Biochemist: What is the target, and what are we starting from?

Structural biologist: The target is a DUF4878 domain-containing protein from Nocardia, and the binder is a nanobody. Residues are numbered sequentially along each chain as shown.

Target sequence: MNRTNRALHALVTVSLPVLVLSGCGGTDAEAGKAGEPTESALRAEATKMTDALADHDYAAAYRFRSARCKLTLNEDDYVASMAQLYDGRDLKSKPARITVTTSGSTGTVTVEHSDARAGQDDTKPKTWTFIDGQWRFDNC

Starting nanobody: EVQLVESGGGLVQTGDSLRLSCAASGSIFSVLAMAWFRQAPGKQRELVARVRNGGSTEYADFAKVRFTISRDTAKQTVYLQMSSLRPEDTAVYYCAVLTPFYAYWGQGTQVTVSS

Backbone model:
């Protein structure tokens, strides 16, 4: 919950992009809504991490890891390792299939790619945990 | 199924040496490092040492002088040579194989150092 005094002036956000003014009624997909451990929120976060990996933006992907998982593997080692796994792959021509389930503040995510190197992937379900209002990759 | 089996623990006296071994069975994708962690009763699990896939090593401060990590990549085996053991080294020692997505853990081997 960081305060950013200047962002409020720069954003012309009289109707802030998504979150702030929406008293959304009904059963709309609230994918990505912070503060609630929903399946749609988990799918949104897992999709963002998967997209970052597909873009080879491994520093961005690292930020989805829980604090606990960051202790096991620092950012430099993570980035180097992900580069070995993902560099040279075309993961954008066909979207990954992402399967999510949740139980309270715990979720599991499976990501399946379909490129030529997909057979090398570890496709076992990965644990995510809802921590401080946000889903985090917590499989470590 | 991946399994890690530690061995070499036991009861020793202050100043003694021990060599821990850990063998991983099964296929493990994308190994980043093999490592030893330890946990004393009522404390958090802490890194002792790791050896990365490229051969570089990292040690906790308490281990830098007295402990040496090594590996046999062909056998998927990691070793921890511990010397000049002290009572504060008493803990369950866990072998780990670290990947970007999982840490695989052994069941642990007890090391007890009497004064």
């Amino acid at each position: 919950m960081n305060r950013t005094n200047r962002a409020l002036h720069a954003l012309v956000t009289v109707s802030l992009p998504v979150l702030v003014l929406s008293g959304c009624g009904g059963t709309d997909a609230e994918a990505g809504k912070a503060g609630e451990p929903t399946e749609s929120a988990l799918r949104a976060e897992a999709t963002k991490m998967t997209d970052a990996l597909a873009d080879h933006d491994y520093a961005a992907a690292y930020r989805f890891r829980s604090a606990r998982c960051k202790l096991t593997l620092n950012e430099d080692d993570y980035v180097a390792s992900m580069a070995q796994l993902y560099d040279g792959r075309d993961l954008k021509s066909k979207p990954a299939r992402i399967t999510v389930t949740t139980s309270g503040s715990t979720g599991t995510v499976t990501v399946e790619h379909s490129d030529a190197r997909a057979g090398q992937d570890d496709t076992k379900p990965k644990t995510w945990t809802f921590i401080d209002g946000q889903w985090r990759f917590d499989n470590c | 199924e991946v399994q890690l089996v530690e061995s070499g623990g036991g009861l020793v006296q202050t100043g003694d040496s021990l060599r821990l071994s850990c063998a991983a069975s099964g296929s493990i994708f994308s190994v980043l490092a093999m490592a030893w962690f330890r946990q004393a009763p009522g404390k958090q699990r802490e890194l002792v040492a790791r050896v990365r896939n490229g051969g570089s090593t990292e040690y906790a401060d308490f281990a830098k002088v007295r402990f040496t990590i090594s590996r046999d990549t062909a056998k998927q085996t990691v070793y921890l040579q511990m010397s000049s053991l002290r009572p504060e080294d008493t803990a369950v020692y866990y072998c780990a194989v670290l990947t970007p997505f999982y840490a695989y853990w052994g069941q642990g081997t007890q090391v007890t150092v009497s004064s």

Biochemist: What does the site look like, and how far can I trust the outcomes?

Structural biologist: It combines greasy helix residues, including the target's M82 and L85, with loops around L73 and D122 and a strand carrying K126. Acidic D77 sits on a helix nearby. The structures are models, and every effect on binding is a computed interface score; none of it has been measured.

Biochemist: Take V31L+L32I, both in CDR1. V31 has no steady target contact, while L32 packs against the target's L73 and S81. Is it true that this pair would leave predicted binding unaffected?

Structural biologist: No, binding is predicted to rise, so the pair joins the reference. I32 keeps L73 and S81 and adds D77, while L31 still has no steady contact. The branched side chain may fit slightly better, but the edits came together, so neither earns sole credit.

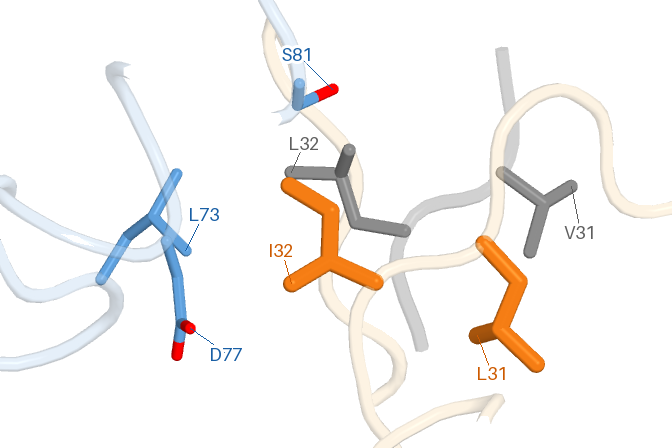
V31L+L32I in close-up, with the old side chains gray, the new ones orange, and the target's L73, D77 and S81 blue. Here and below, any dashes link polar atoms that lie close in one sampled model; a bond that most other predictions lack is treated as absent in the text.

Biochemist: Suppose I introduce P100N in CDR3. P100 packs on the target's M82 and L85, and its backbone hydrogen-bonds to R65. What happens to predicted binding?

Structural biologist: Binding is predicted to decrease, and P100 stays in the reference. N100 still packs on M82 and L85 and gains a hydrogen bond to S81, but the backbone bond to R65 is gone. Perhaps a polar side chain suits this greasy patch less well.

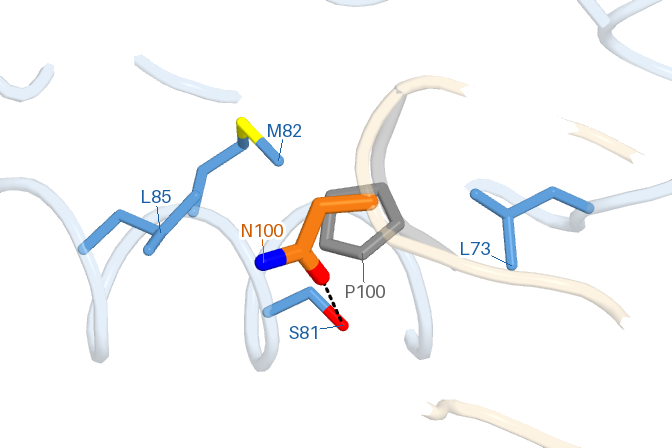
P100N in close-up, with the target's L73, S81, M82 and L85.

Biochemist: Now F101L, also in CDR3. F101 packs on the target's M82 and K126, and its backbone hydrogen-bonds to N139. Is the predicted effect on affinity positive, negative, or null?

Structural biologist: Negative, by the prediction, so F101 remains. The model doesn't place L101 reliably, so its contacts can't be read. Leucine is smaller and lacks the aromatic ring, which may cost contact area.

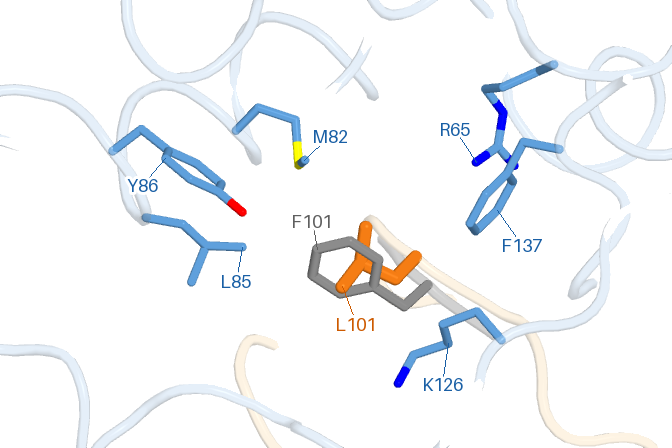
F101L in close-up, with the target's R65, M82, L85, Y86, K126 and F137.

Biochemist: Back to CDR1 for I32S. I32 packs on the target's L73, D77 and S81. Is it true that predicted binding would be unaffected?

Structural biologist: No, it is predicted to rise, and S32 enters the reference. S32 still packs on L73 and now hydrogen-bonds to S81. Nearby, the binder's F29 reaches L85, while P100 trades L85 for Y78 and S81. A small polar residue plausibly suits S81, itself polar.

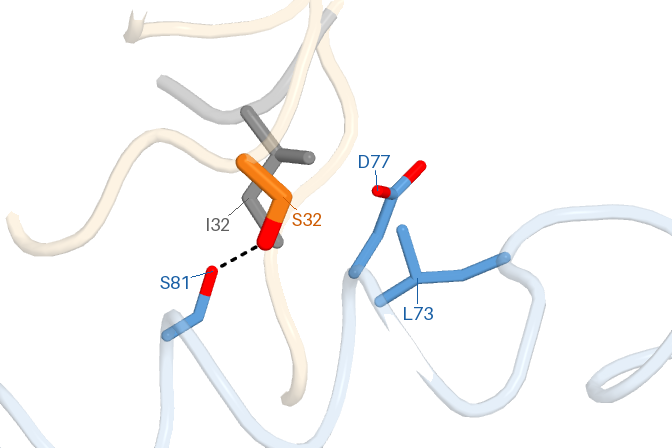
I32S in close-up, with the target's L73, D77 and S81.

Biochemist: Suppose I introduce Y102D in CDR3. Y102 hydrogen-bonds to the target's D122 and K126 and packs on both, as well as on N139. What happens to predicted binding?

Structural biologist: Binding is predicted to increase, and D102 is carried forward. It forms a salt bridge with K126 and a hydrogen bond to N139, though it also sits near D122, a like charge. The binder's F101 gains Y86 and F137. Pairing with K126 probably outweighs the repulsion.

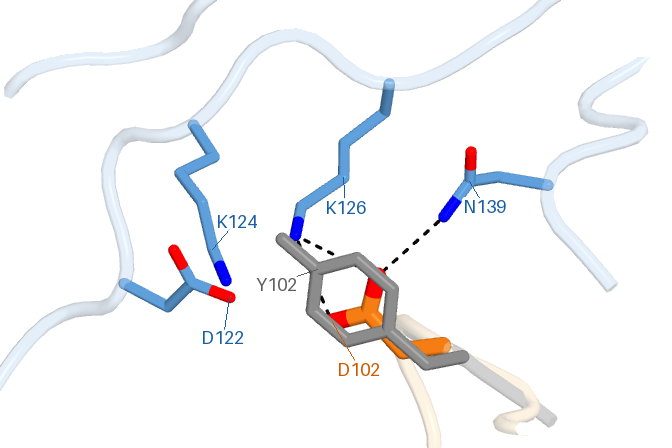
Y102D in close-up, with the target's D122, K124, K126 and N139.

Biochemist: At the same position, consider D102L. D102 has that salt bridge with the target's K126, the bond to N139, and the unfavorable closeness to D122. Is the predicted effect on affinity positive, negative, or null?

Structural biologist: Negative, and strongly so in the prediction; D102 stays. L102 only grazes N139 and C140, and F101 loses Y86 and F137. Leucine can't replace the charge or the hydrogen bond, which likely explains much of the drop.

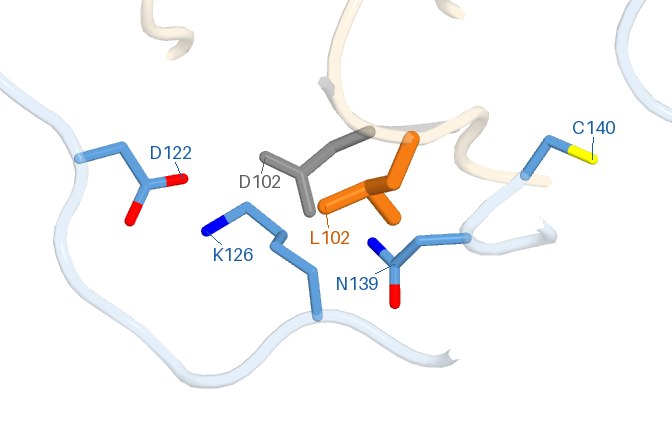
D102L in close-up, with the target's D122, K126, N139 and C140.

Biochemist: Four edits together: S30G+L31Y+R52K+D102S. S30 packs on the target's L85, L31 grazes S81, R52 packs on D77 and forms a salt bridge with it, and D102 pairs with K126 and bonds to N139. Is it true that predicted binding would be unaffected?

Structural biologist: No, binding is predicted to drop, and the reference is unchanged. G30 loses its contact, Y31 packs on L85, and K52 keeps both interactions with D77. S102 hydrogen-bonds to D122 and N139 but has no charge to pair with K126. That loss may contribute, though this trial can't separate the four.

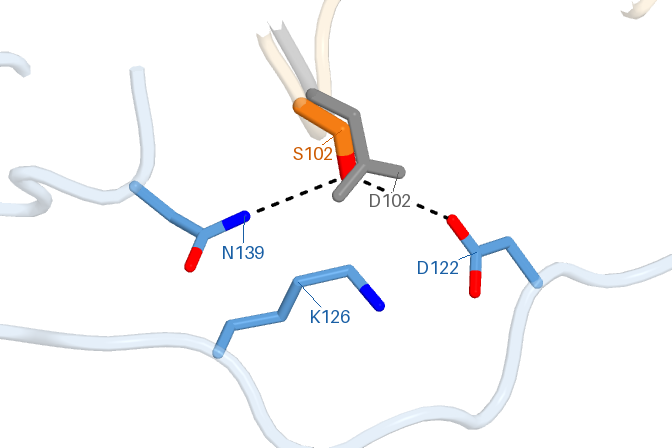
D102S in close-up, with the target's D122, K126 and N139.

Biochemist: Then R52K alone, in CDR2. R52 packs on the target's D77 and forms a salt bridge with it. What happens to predicted binding?

Structural biologist: Binding is predicted to decrease sharply, so R52 stays. K52 makes the same two contacts, so the position itself doesn't explain the result. Elsewhere, S32 loses its bond to S81 and F101 loses L85, which may matter more.

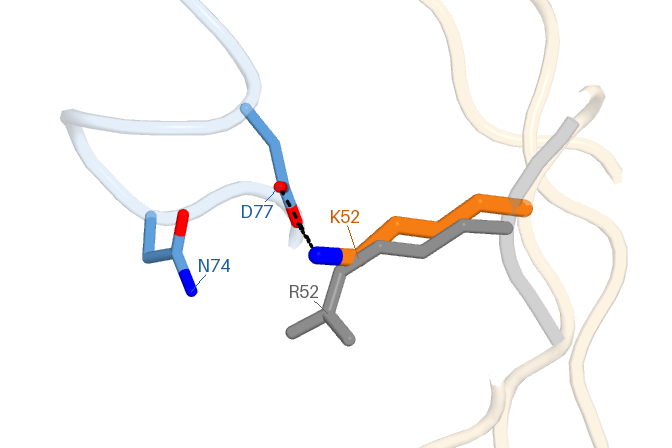
R52K in close-up, with the target's N74 and D77.

Biochemist: Consider P100L. In the present reference, P100 packs on the target's Y78, S81 and M82, with its backbone bonded to R65. Is the predicted effect on affinity positive, negative, or null?

Structural biologist: Negative, with a large predicted loss; P100 stays. L100 packs on S81 and L85, but the modelled binder shifts, and S32 loses its bond to S81. Greasiness alone evidently doesn't substitute for proline here; the bulkier, more flexible side chain may disturb the fit.

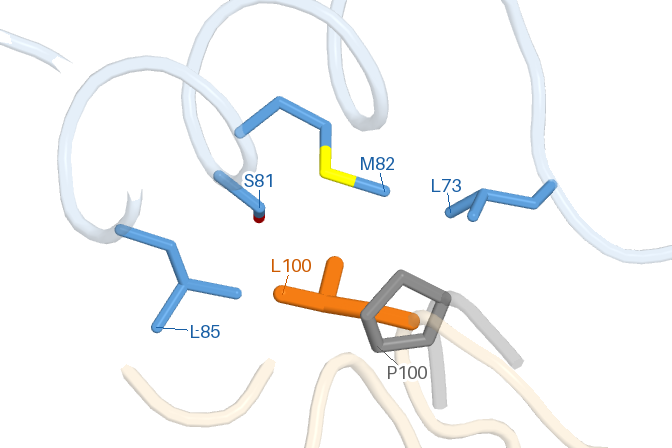
P100L in close-up, with the old binder laid onto the new pose and the target's L73, S81, M82 and L85.

Biochemist: What about P100R+A103G? P100 has the contacts just described, and A103 packs on the target's C140. Is it true that predicted binding would be unaffected?

Structural biologist: No, it is predicted to drop sharply, and neither edit is kept. Neither new residue is placed reliably, so the contacts don't explain the loss or divide it between them.

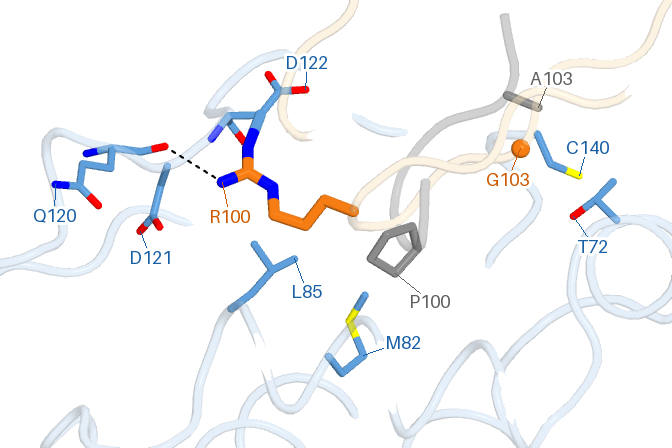
P100R+A103G in close-up, with the target's T72, M82, L85, Q120, D121, D122 and C140.

Biochemist: Suppose I introduce R50K in CDR2. R50's side chain hydrogen-bonds to the backbone of the target's T72. What happens to predicted binding?

Structural biologist: Binding is predicted to increase, and K50 joins the reference. It gives up T72 for a salt bridge with D77, so R52 is no longer alone in pairing with that acid. The added charge pairing is a likely reason.

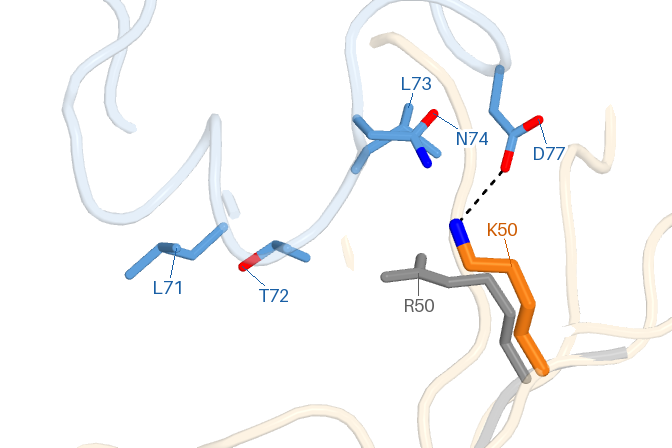
R50K in close-up, with the target's L71, T72, L73, N74 and D77.

Biochemist: Next, P100T, where P100 still packs on the target's Y78, S81 and M82 and bonds to R65. Is the predicted effect on affinity positive, negative, or null?

Structural biologist: Negative, by the prediction, and P100 is retained. The model adopts a different pose, with T100 packing on D121 and D122 and hydrogen-bonding to the backbones of Y86 and D122. New polar contacts apparently don't make up for the old arrangement.

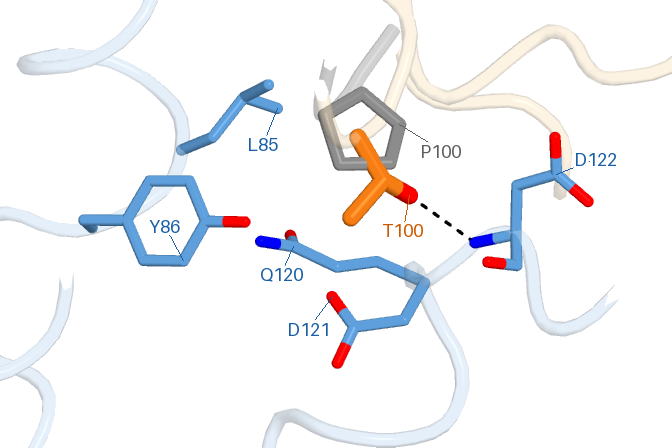
P100T in close-up, with the old binder laid onto the new pose and the target's L85, Y86, Q120, D121 and D122.

Biochemist: Try T99K in CDR3. T99 only grazes the target's L73. Is it true that predicted binding would be unaffected?

Structural biologist: No, it is predicted to drop sharply, so T99 stays. K99 also just grazes L73, so its own contacts explain little. Elsewhere, F29 loses Q120, S30 loses L85, and S32 loses its bond to S81.

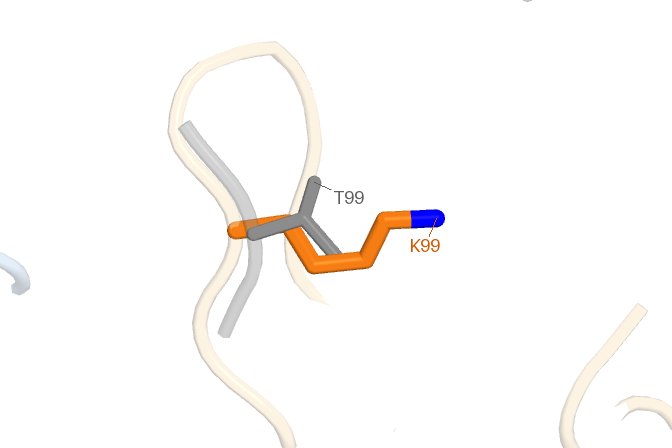
T99K in close-up, with no target residue close enough to be drawn.

Biochemist: Suppose I introduce A103L in CDR3. A103 packs on the target's C140. What happens to predicted binding?

Structural biologist: Binding is predicted to decrease sharply, and A103 is kept. L103 packs on C140 and also T72, so contact is not lacking. The larger side chain may crowd a tight spot.

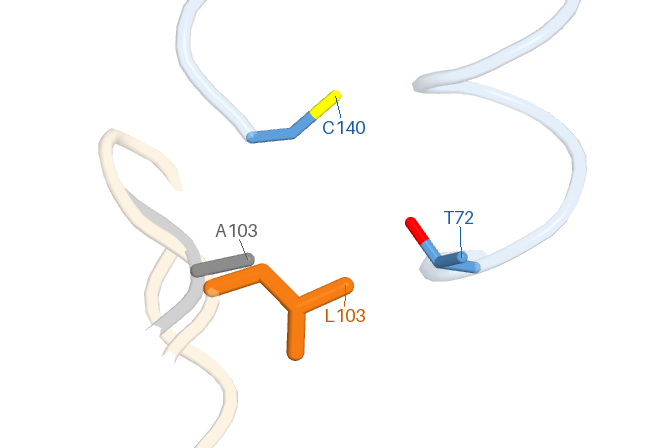
A103L in close-up, with the target's T72 and C140.

Biochemist: Finally a group: S32I+G54D+T99K+F101W. S32 bonds to the target's S81, G54 has no steady contact, and T99 grazes L73. F101 packs on M82, L85, Y86 and K126, with its backbone bonded to N139. Is the predicted effect on affinity positive, negative, or null?

Structural biologist: Positive, by the prediction, and all four edits enter the reference. W101 keeps M82, Y86, K126 and the N139 bond, and adds M49, L53 and F137. I32 packs on L73 and S81, while D54 and K99 gain little. The larger aromatic surface may help, but the group doesn't isolate it.

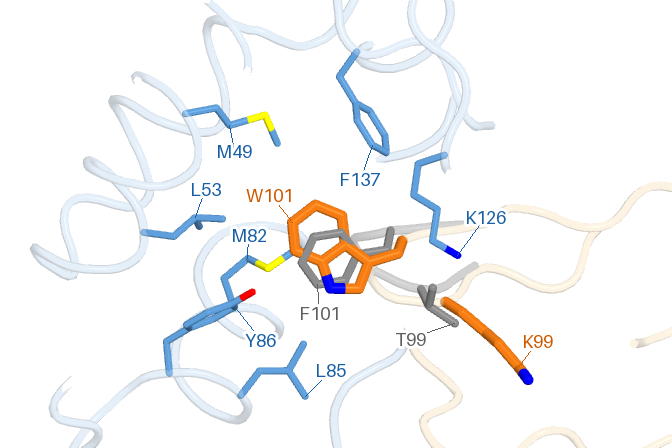
F101W and T99K in close-up, with the target's M49, L53, M82, L85, Y86, K126 and F137.

Biochemist: So which design ends up as the overall best?

Structural biologist: That last one, predicted to bind far better than the start. Whether it really binds is unknown.

Final nanobody: EVQLVESGGGLVQTGDSLRLSCAASGSIFSLIAMAWFRQAPGKQRELVAKVRNDGSTEYADFAKVRFTISRDTAKQTVYLQMSSLRPEDTAVYYCAVLKPWDAYWGQGTQVTVSS

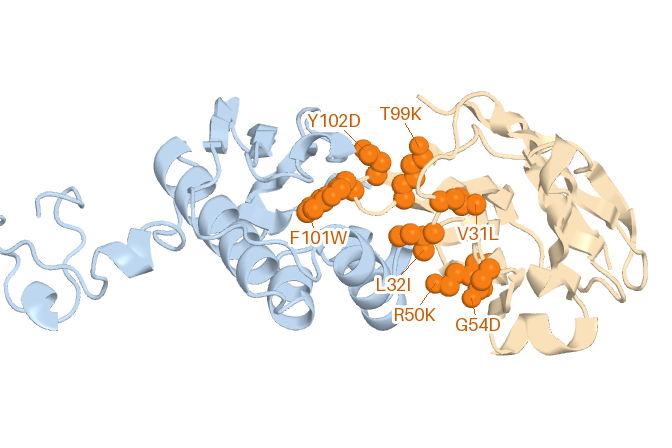
The whole final complex, with the target pale blue, the binder pale orange, and the side chains that differ from the start as orange spheres.

Biochemist: What does this target want from a binder?

Structural biologist: The predictions favor a large aromatic at 101, over the target's M82, Y86 and K126. Leucine there scores worse; tryptophan appears in the best design, but only tested within a group. At 102 they favor aspartate, facing K126 and N139, and leucine is strongly disfavored.

Biochemist: And the other positions?

Structural biologist: Keep P100: asparagine, leucine and threonine each score worse, and arginine fails alongside A103G. Keep A103 small, since leucine is heavily penalized, though glycine was never tested alone. Facing D77, lysine is favored at 50 but arginine at 52, so positive charges aren't interchangeable. Position 32 accepts isoleucine or serine near L73 and S81. Avoid T99K by itself; it is tolerated only within the final group, for reasons the contacts don't reveal.